The target was an antibiotic biosynthesis monooxygenase from Pseudomonadota, or possibly one domain of it. Its site ran along a helical face, polar at one end and greasier at the other, and onto a neighbouring loop and strand. The starting binder was a 74-residue minibinder with three helices.

Target sequence: MTTMVTLEFPMKDGMQSGFLELLGGALADTRAFDGCIKVETFSETDGSSVLLVEHWKSRKHQEAYFQWRIETGLVALIEPYMAGAPITKYYEIRAE

Starting binder: NIRLILLEWMYEMVQEQLANANEDKYQEEMIKNGSGKDRERLKKEYAKENAHHIKIVKRILKKLAEEMEEARAQ

A model of the two together, with the target as the first chain:
């Protein structure tokens, strides 16, 4: 079942632009990963956060992708930009 | 310590993945889409794949726990 996932990244002061540039490179691999349907990037207008909205064929597909990111150095990749822990939420797509 | 905060976040996320796998959360969806004749085959395939998935998740949790311990020592 198609899953929507949000990741909200709290930005260290002044780091939003650099993080967006990092995402421009990194999200190519995300979009190519098995089960990825769509990824949209949103920047909070005061520079304090970046929100990713992701659509995956299933939660298991996104979990496999997250495992791959951990094993390929996610912490080192994002640490310079982060003000704290990202917030991740999983959503079911509803018919209403 | 941002590094430790990020490692703890990842650990928590992967712990949830382990819980999902242990609860057979994905089995019903796979089997529901199969025909009656294929149900037993699909159950066996799921069990094998899920066992492998649990192994991967446990390996990642162990690695993260080691990195968190190292980060706390700094």
């Amino acid at each position: 079942m198609t899953t929507m996932v949000t990741l909200e990244f709290p930005m260290k002061d002044g780091m939003q632009s650099g993080f967006l540039e990092l995402l421009g490179g990194a999200l190519a691999d995300t979009r190519a990963f098995d089960g990825c349907i769509k990824v949209e990037t949103f920047s909070e207008t005061d520079g304090s956060s970046v929100l990713l909205v992701e659509h995956w064929k299933s939660r298991k597909h996104q979990e496999a992708y997250f495992q791959w990111r951990i094993e390929t150095g996610l912490v080192a990749l994002i640490e310079p930009y982060m003000a704290g822990a990202p917030i991740t939420k999983y959503y079911e797509i509803r018919a209403e | 310590n941002i590094r430790l905060i990020l490692l703890e976040w990842m650990y928590e996320m992967v712990q949830e993945q382990l819980a999902n796998a242990n609860e057979d959360k994905y089995q019903e969806e796979m089997i529901k889409n199969g025909s009656g004749k294929d149900r037993e085959r699909l159950k066996k395939e799921y069990a094998k794949e899920n066992a492998h998935h649990i192994k991967i998740v446990k390996r990642i949790l162990k690695k993260l726990a080691e990195e968190m311990e190292e980060a706390r020592a700094q």

All structures and binding effects here were computed, and none was measured. Each round applied a few swaps to the best design so far, called the parent.

## Round 1

With I5->T, M10->A and E45->L, the binder's predicted affinity rose. The swaps at 5 and 10 trimmed the first helix. M10 had reached the target's I70, L74 and V75, whereas alanine touched only I70; T5 kept the target's A85 but let go of G84. Position 45 had no lasting contact either way.

Elsewhere, the binder's V14 met the target's F66, and its A21 and D24 engaged the target's K60, while links to the target's R59 and E63 were lost. Less bulk may have let the helix settle differently, though no single swap could be credited. All three were carried forward.

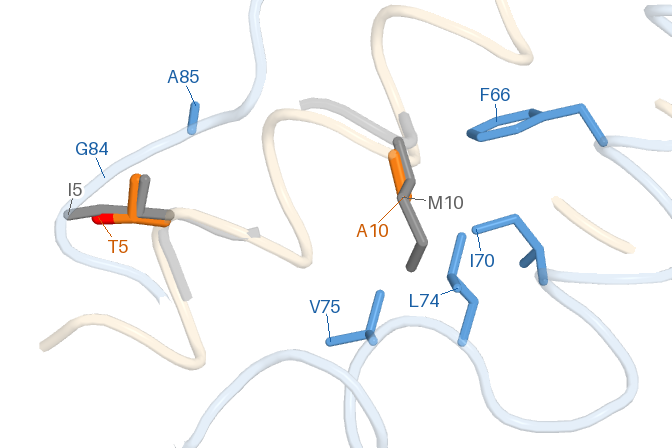
M10->A and I5->T near the target's I70, L74, V75, G84 and A85, with old side chains gray, new ones orange and target residues blue. The close-ups each come from a single predicted structure, whose polar contacts are dashed; a bond that most other predictions lack is treated as absent in the text.

## Round 2

When N20->Q and K63->R entered the parent, predicted binding declined. The binder's N20 had made a backbone hydrogen bond to the target's K60; the longer glutamine only grazed R59 and E63. The binder's new R63 merely brushed the target's E71. Its A21 also lost its bond to K60, and its K25 a salt bridge to the target's E92, so disruption around the end of the first helix was a plausible cause. The parent stayed.

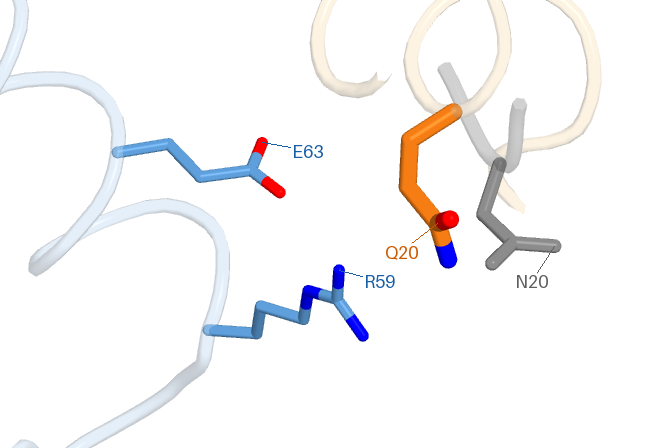
N20->Q beside the target's R59 and E63.

## Round 3

Next came W9->F, Q17->R and L64->M, a large predicted regression. The binder's W9 had lain against the target's F66, L74, A85 and P86, donating a hydrogen bond to the P86 backbone. Phenylalanine, smaller and lacking the ring NH, kept only F66 and P86. The binder's R17 still bonded to the target's Q67, and M64 still met the target's I70. That made the tryptophan the likeliest loss, though it was not tested alone.

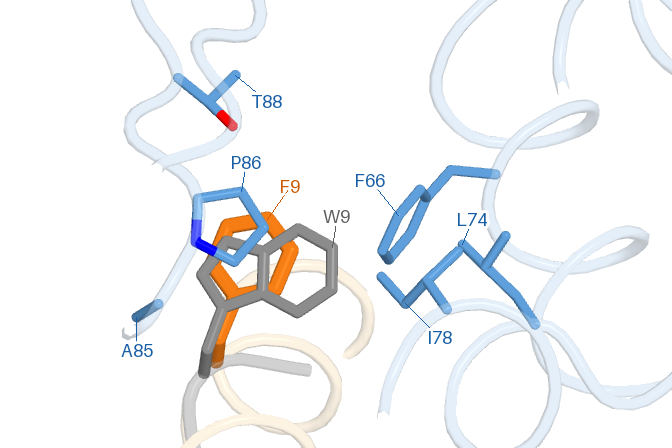
W9->F among the target's F66, L74, A85 and P86.

## Round 4

Carrying R3->N, M13->V and I56->N, the binder was expected to hold its affinity. Methionine had spanned the target's F66, T88 and Y90, while valine reached only F66. The two asparagines largely withdrew from the target's E79 and Q67. Either these contacts mattered little, or a new hydrogen bond from the binder's W9 to the target's T88 compensated. The swaps were not kept.

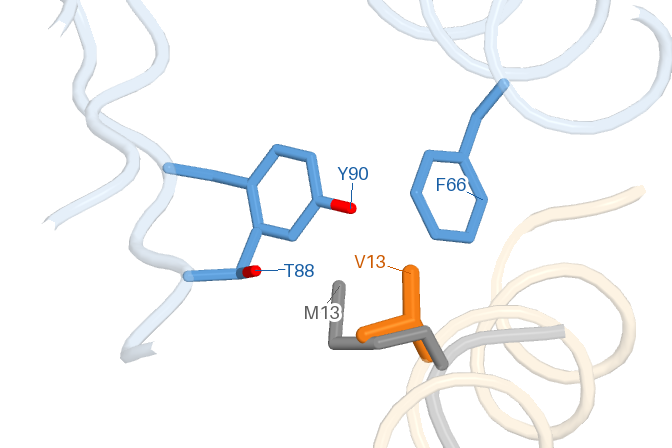
M13->V near the target's F66, T88 and Y90.

## Round 5

With D24->S and G34->A introduced, modelled binding held steady. Serine rested against the target's K60 as aspartate had, suggesting that the negative charge was dispensable, and position 34 stayed off the interface. The binder's H53 lost its hydrogen bonds to the target's E63 and Q67, while small contacts appeared elsewhere. The parent remained.

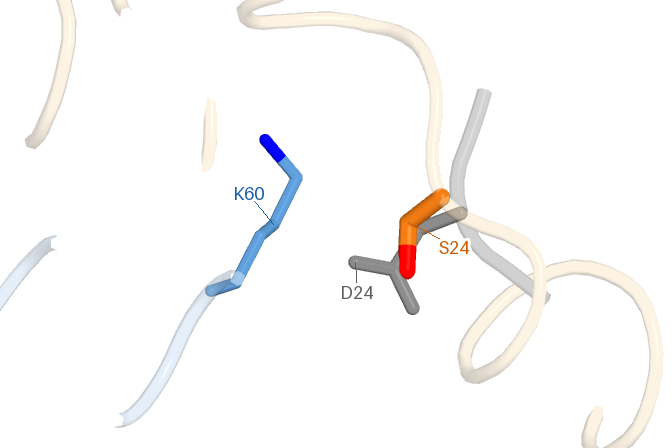
D24->S beside the target's K60.

## Round 6

H53->R with L64->F was a predicted step down. Histidine had hydrogen-bonded to the target's E63 and Q67. Arginine formed a salt bridge with E63, but lost Q67 and put positive charge near the target's K60, which may have cancelled the benefit. The binder's F64 added the target's V75 to its I70 contact, yet the binder's A21 and Y26 lost contacts at the polar end. Both swaps were dropped.

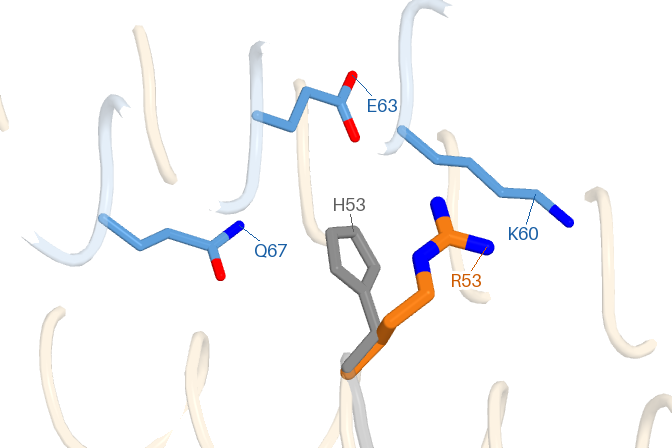
H53->R among the target's K60, E63 and Q67.

## Round 7

Given T5->I and E66->K, the binder's computed affinity stayed about level. Isoleucine regained the target's G84 alongside A85, and binder position 66 made no lasting contact with either charge. Since this undid one swap from round 1 at no apparent cost, threonine probably had not driven that gain. The parent kept T5.

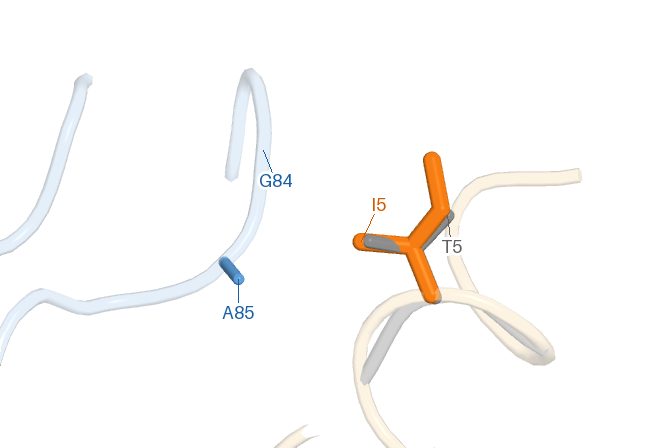
T5->I beside the target's G84 and A85.

## Round 8

When W9->V, V14->W and Y26->N went in, predicted binding fell sharply, and the binder could not be placed reliably. Only the old contacts offered clues. Valine could supply neither W9's broad surface nor its bond to the target's P86, and tryptophan at 14 may have crowded the target's F66. Asparagine removed a ring that had rested on the target's K57, S58 and H61. Any of these could have contributed.

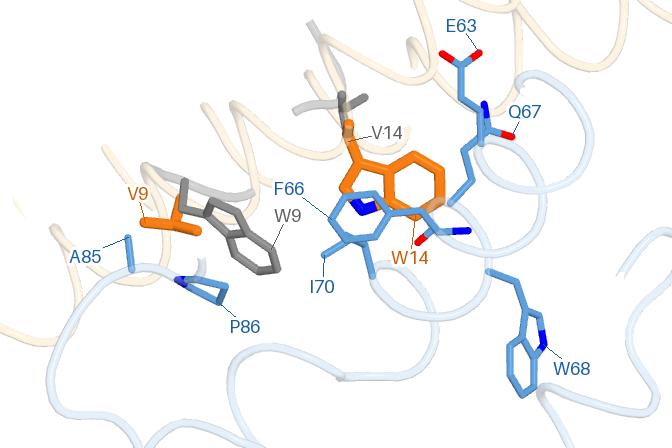
W9->V and V14->W, laid onto the parent's pose, near the target's F66, Q67, I70 and P86.

## Round 9

D24->S, H53->F and A71->V brought no real predicted change. Phenylalanine gave up histidine's hydrogen bonds but lay across the target's K60, E63, A64 and Q67, apparently a fair trade: even polar side chains have carbon stems on which a ring can rest. The binder's S24 only skimmed K60, and V71 stayed clear of the target. None was retained.

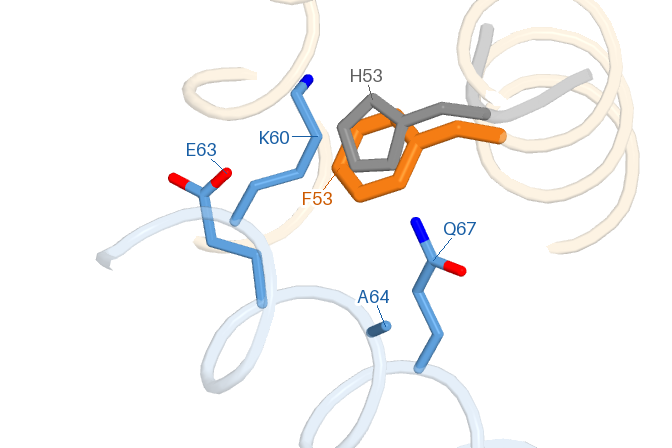
H53->F against the target's K60, E63, A64 and Q67.

## Round 10

With L6->R, Y26->Q and L64->M, expected affinity dropped steeply, and no trustworthy bound arrangement emerged. The binder's L6 had nestled against the target's V75, E79 and M82, a largely greasy spot that arginine would probably suit poorly despite the nearby glutamate. The Y26 ring was also gone and L64 altered, so the cause remained uncertain.

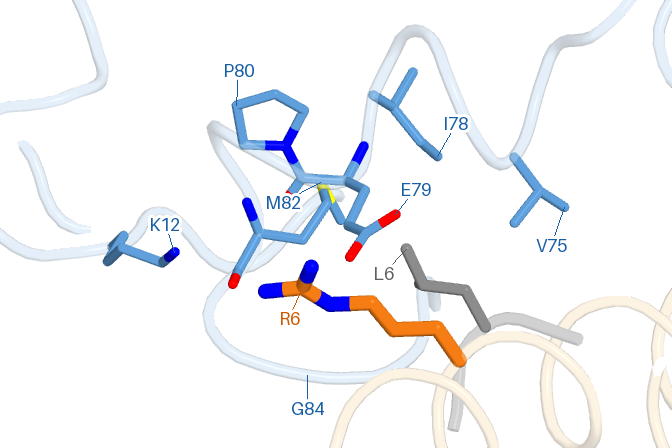
L6->R, laid onto the parent's pose, near the target's V75, I78, E79 and M82.

## Round 11

Once L6->Y, D24->K and Q27->N were introduced, modelled binding declined heavily. Tyrosine hydrogen-bonded to the backbone of the target's M82 and G84, but left V75, and the binder's I2 and T5 lost contacts with that same loop. The larger ring may have displaced the helix. The binder's K24 no longer touched the target's K60, perhaps through repulsion, and N27 lost a faint contact there. The new hydrogen bonds did not rescue the design.

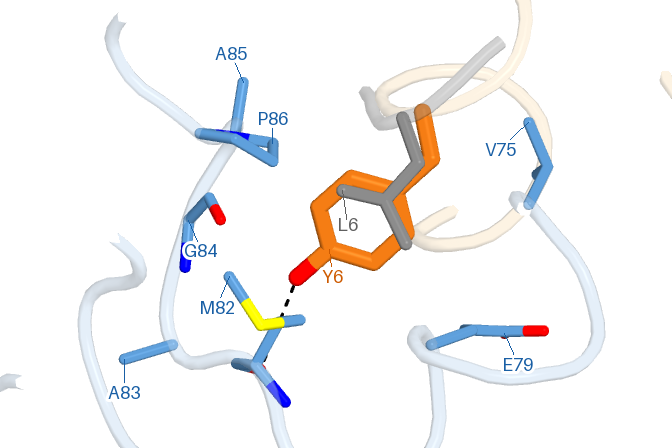
L6->Y near the target's V75, E79, M82 and G84.

## Round 12

W9->T plus A21->E was a predicted regression. Threonine touched only the target's A85, giving up F66, L74 and the bond to P86. Glutamate at 21 lost alanine's backbone bond to the target's K60, although the binder's E23 picked up a salt bridge there. The result again pointed to W9, but the contacts did not explain why this decline was milder than in round 3.

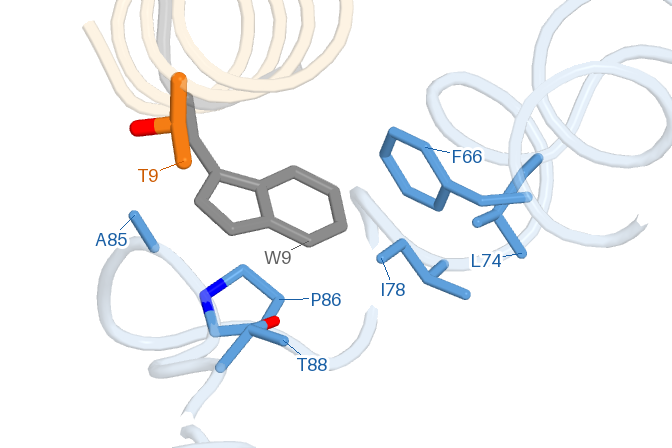
W9->T near the target's F66, L74, A85 and P86.

## Round 13

With V14->I and V57->A aboard, the binder's predicted affinity rose. Isoleucine met the target's F66 as valine had, with slightly more hydrophobic surface to offer. Position 57 only brushed the target's Q67 before and after. The binder's Q17 gained a hydrogen bond to the backbone of the target's E63, and its H53 a backbone bond to Q67. Together the swaps may have seated the helices more snugly, and both entered the new parent.

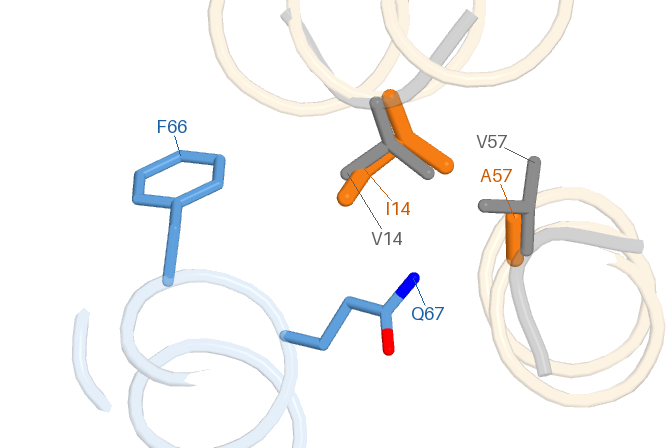
V14->I and V57->A near the target's F66 and Q67.

## Round 14

When D24->S and H53->F were applied to this parent, computed binding held steady. As in round 9, the ring traded side-chain hydrogen bonds for contact across the target's K60, E63, A64 and Q67, and here it preserved the backbone bond to Q67. Serine again loosened the contact with K60. The parent was unchanged.

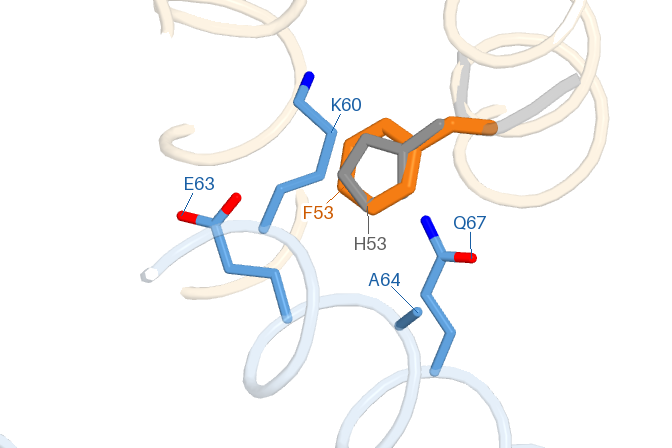
H53->F beside the target's K60, E63, A64 and Q67.

## Round 15

Q17->K with A21->P was a major predicted setback. Glutamine had hydrogen-bonded to the target's Q67 and the backbone of E63. Lysine replaced those bonds with a salt bridge to E63, while the binder's H53 lost its hold on E63 and K60. Proline kept the backbone bond to the target's K60, though it may have strained the loop. Disturbing this polar network seemed the likelier cost, and both swaps were discarded.

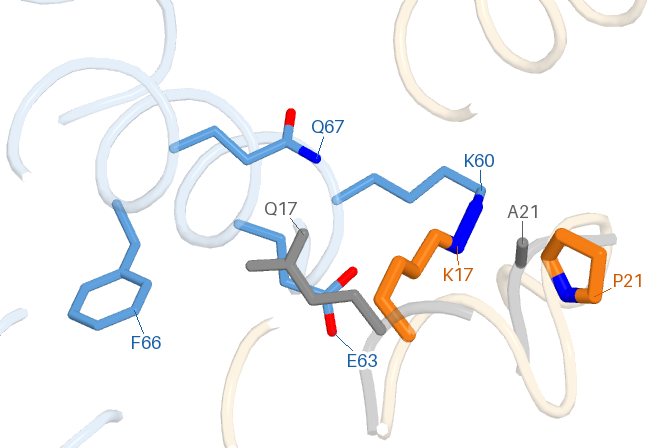
Q17->K and A21->P near the target's K60, E63 and Q67.

## Round 16

Carrying R3->H, M13->Y and L64->D, the binder was predicted to bind far more weakly, and its placement became unreliable. A rigid tyrosine may not have fitted where methionine had threaded among the target's F66, T88 and Y90. Aspartate put a charge where leucine had met the target's hydrophobic I70. Position 3, beside the target's E79, was a weaker suspect, having tolerated asparagine.

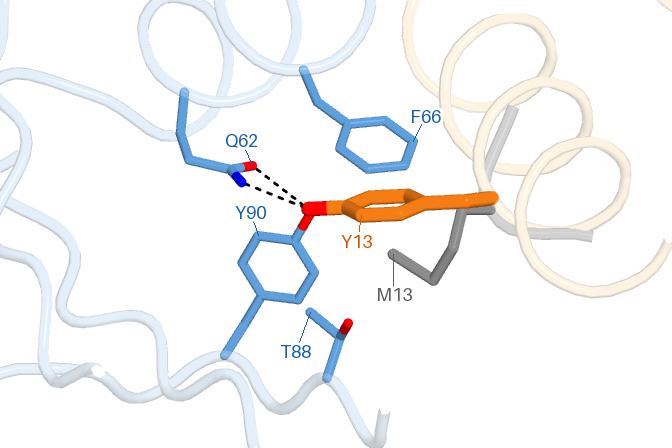
M13->Y, near the target's F66, T88 and Y90.

## Round 17

With R3->Q and E23->K introduced, predicted binding held steady. Glutamine leaned on the target's E79 as arginine had, suggesting that no positive charge was needed there. Position 23 only grazed the target's K60 with either charge. Neither swap was kept.

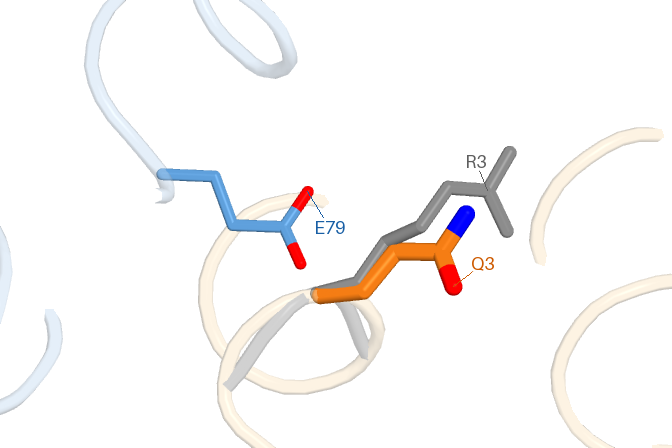
R3->Q beside the target's E79.

## The resulting design

The best design came from round 13 and carried I5->T, M10->A, V14->I, E45->L and V57->A. It was predicted to bind better than the start, with a confidently modelled interface.

Final binder: NIRLTLLEWAYEMIQEQLANANEDKYQEEMIKNGSGKDRERLKKLYAKENAHHIKIAKRILKKLAEEMEEARAQ

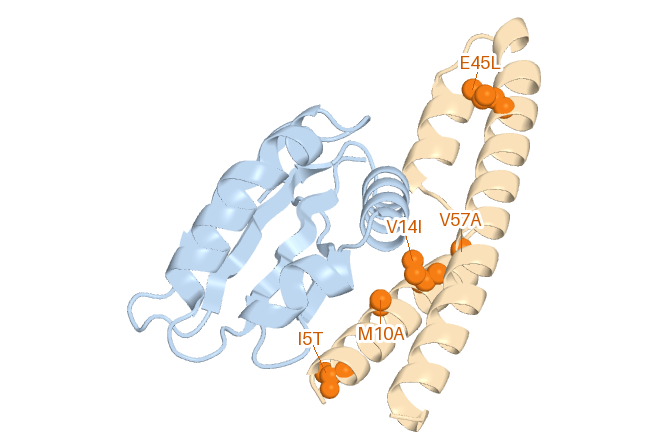
The final complex, with the target pale blue, the binder pale orange and side chains that differ from the start as orange spheres.

## What this target wants

The predictions favored a well-fitted hydrophobic face on the binder's first helix: leucine at 6 against the target's V75 and M82, tryptophan at 9 against F66 and bonded to the P86 backbone, and a medium aliphatic residue at 14 against F66. Alanine at 10 accompanied a gain, and position 13 accepted methionine or valine.

At the polar end, they favored the binder's Q17 bonding to the target's E63 and Q67, histidine or phenylalanine at 53, and an undisturbed turn at binder positions 20 and 21 beside the target's K60. Every design that replaced the binder's Y26, by the target's K57, S58 and H61, or its L64, by the target's I70, fared worse. Binder positions 3, 5 and 23 were more forgiving.

Since swaps always came in groups, the warnings are inferences too. The predictions argued against shrinking W9, placing large aromatics at binder positions 6, 13 or 14, charging positions 6 or 64, and trading the hydrogen bonds at 17 or 53 for a salt bridge to the target's E63.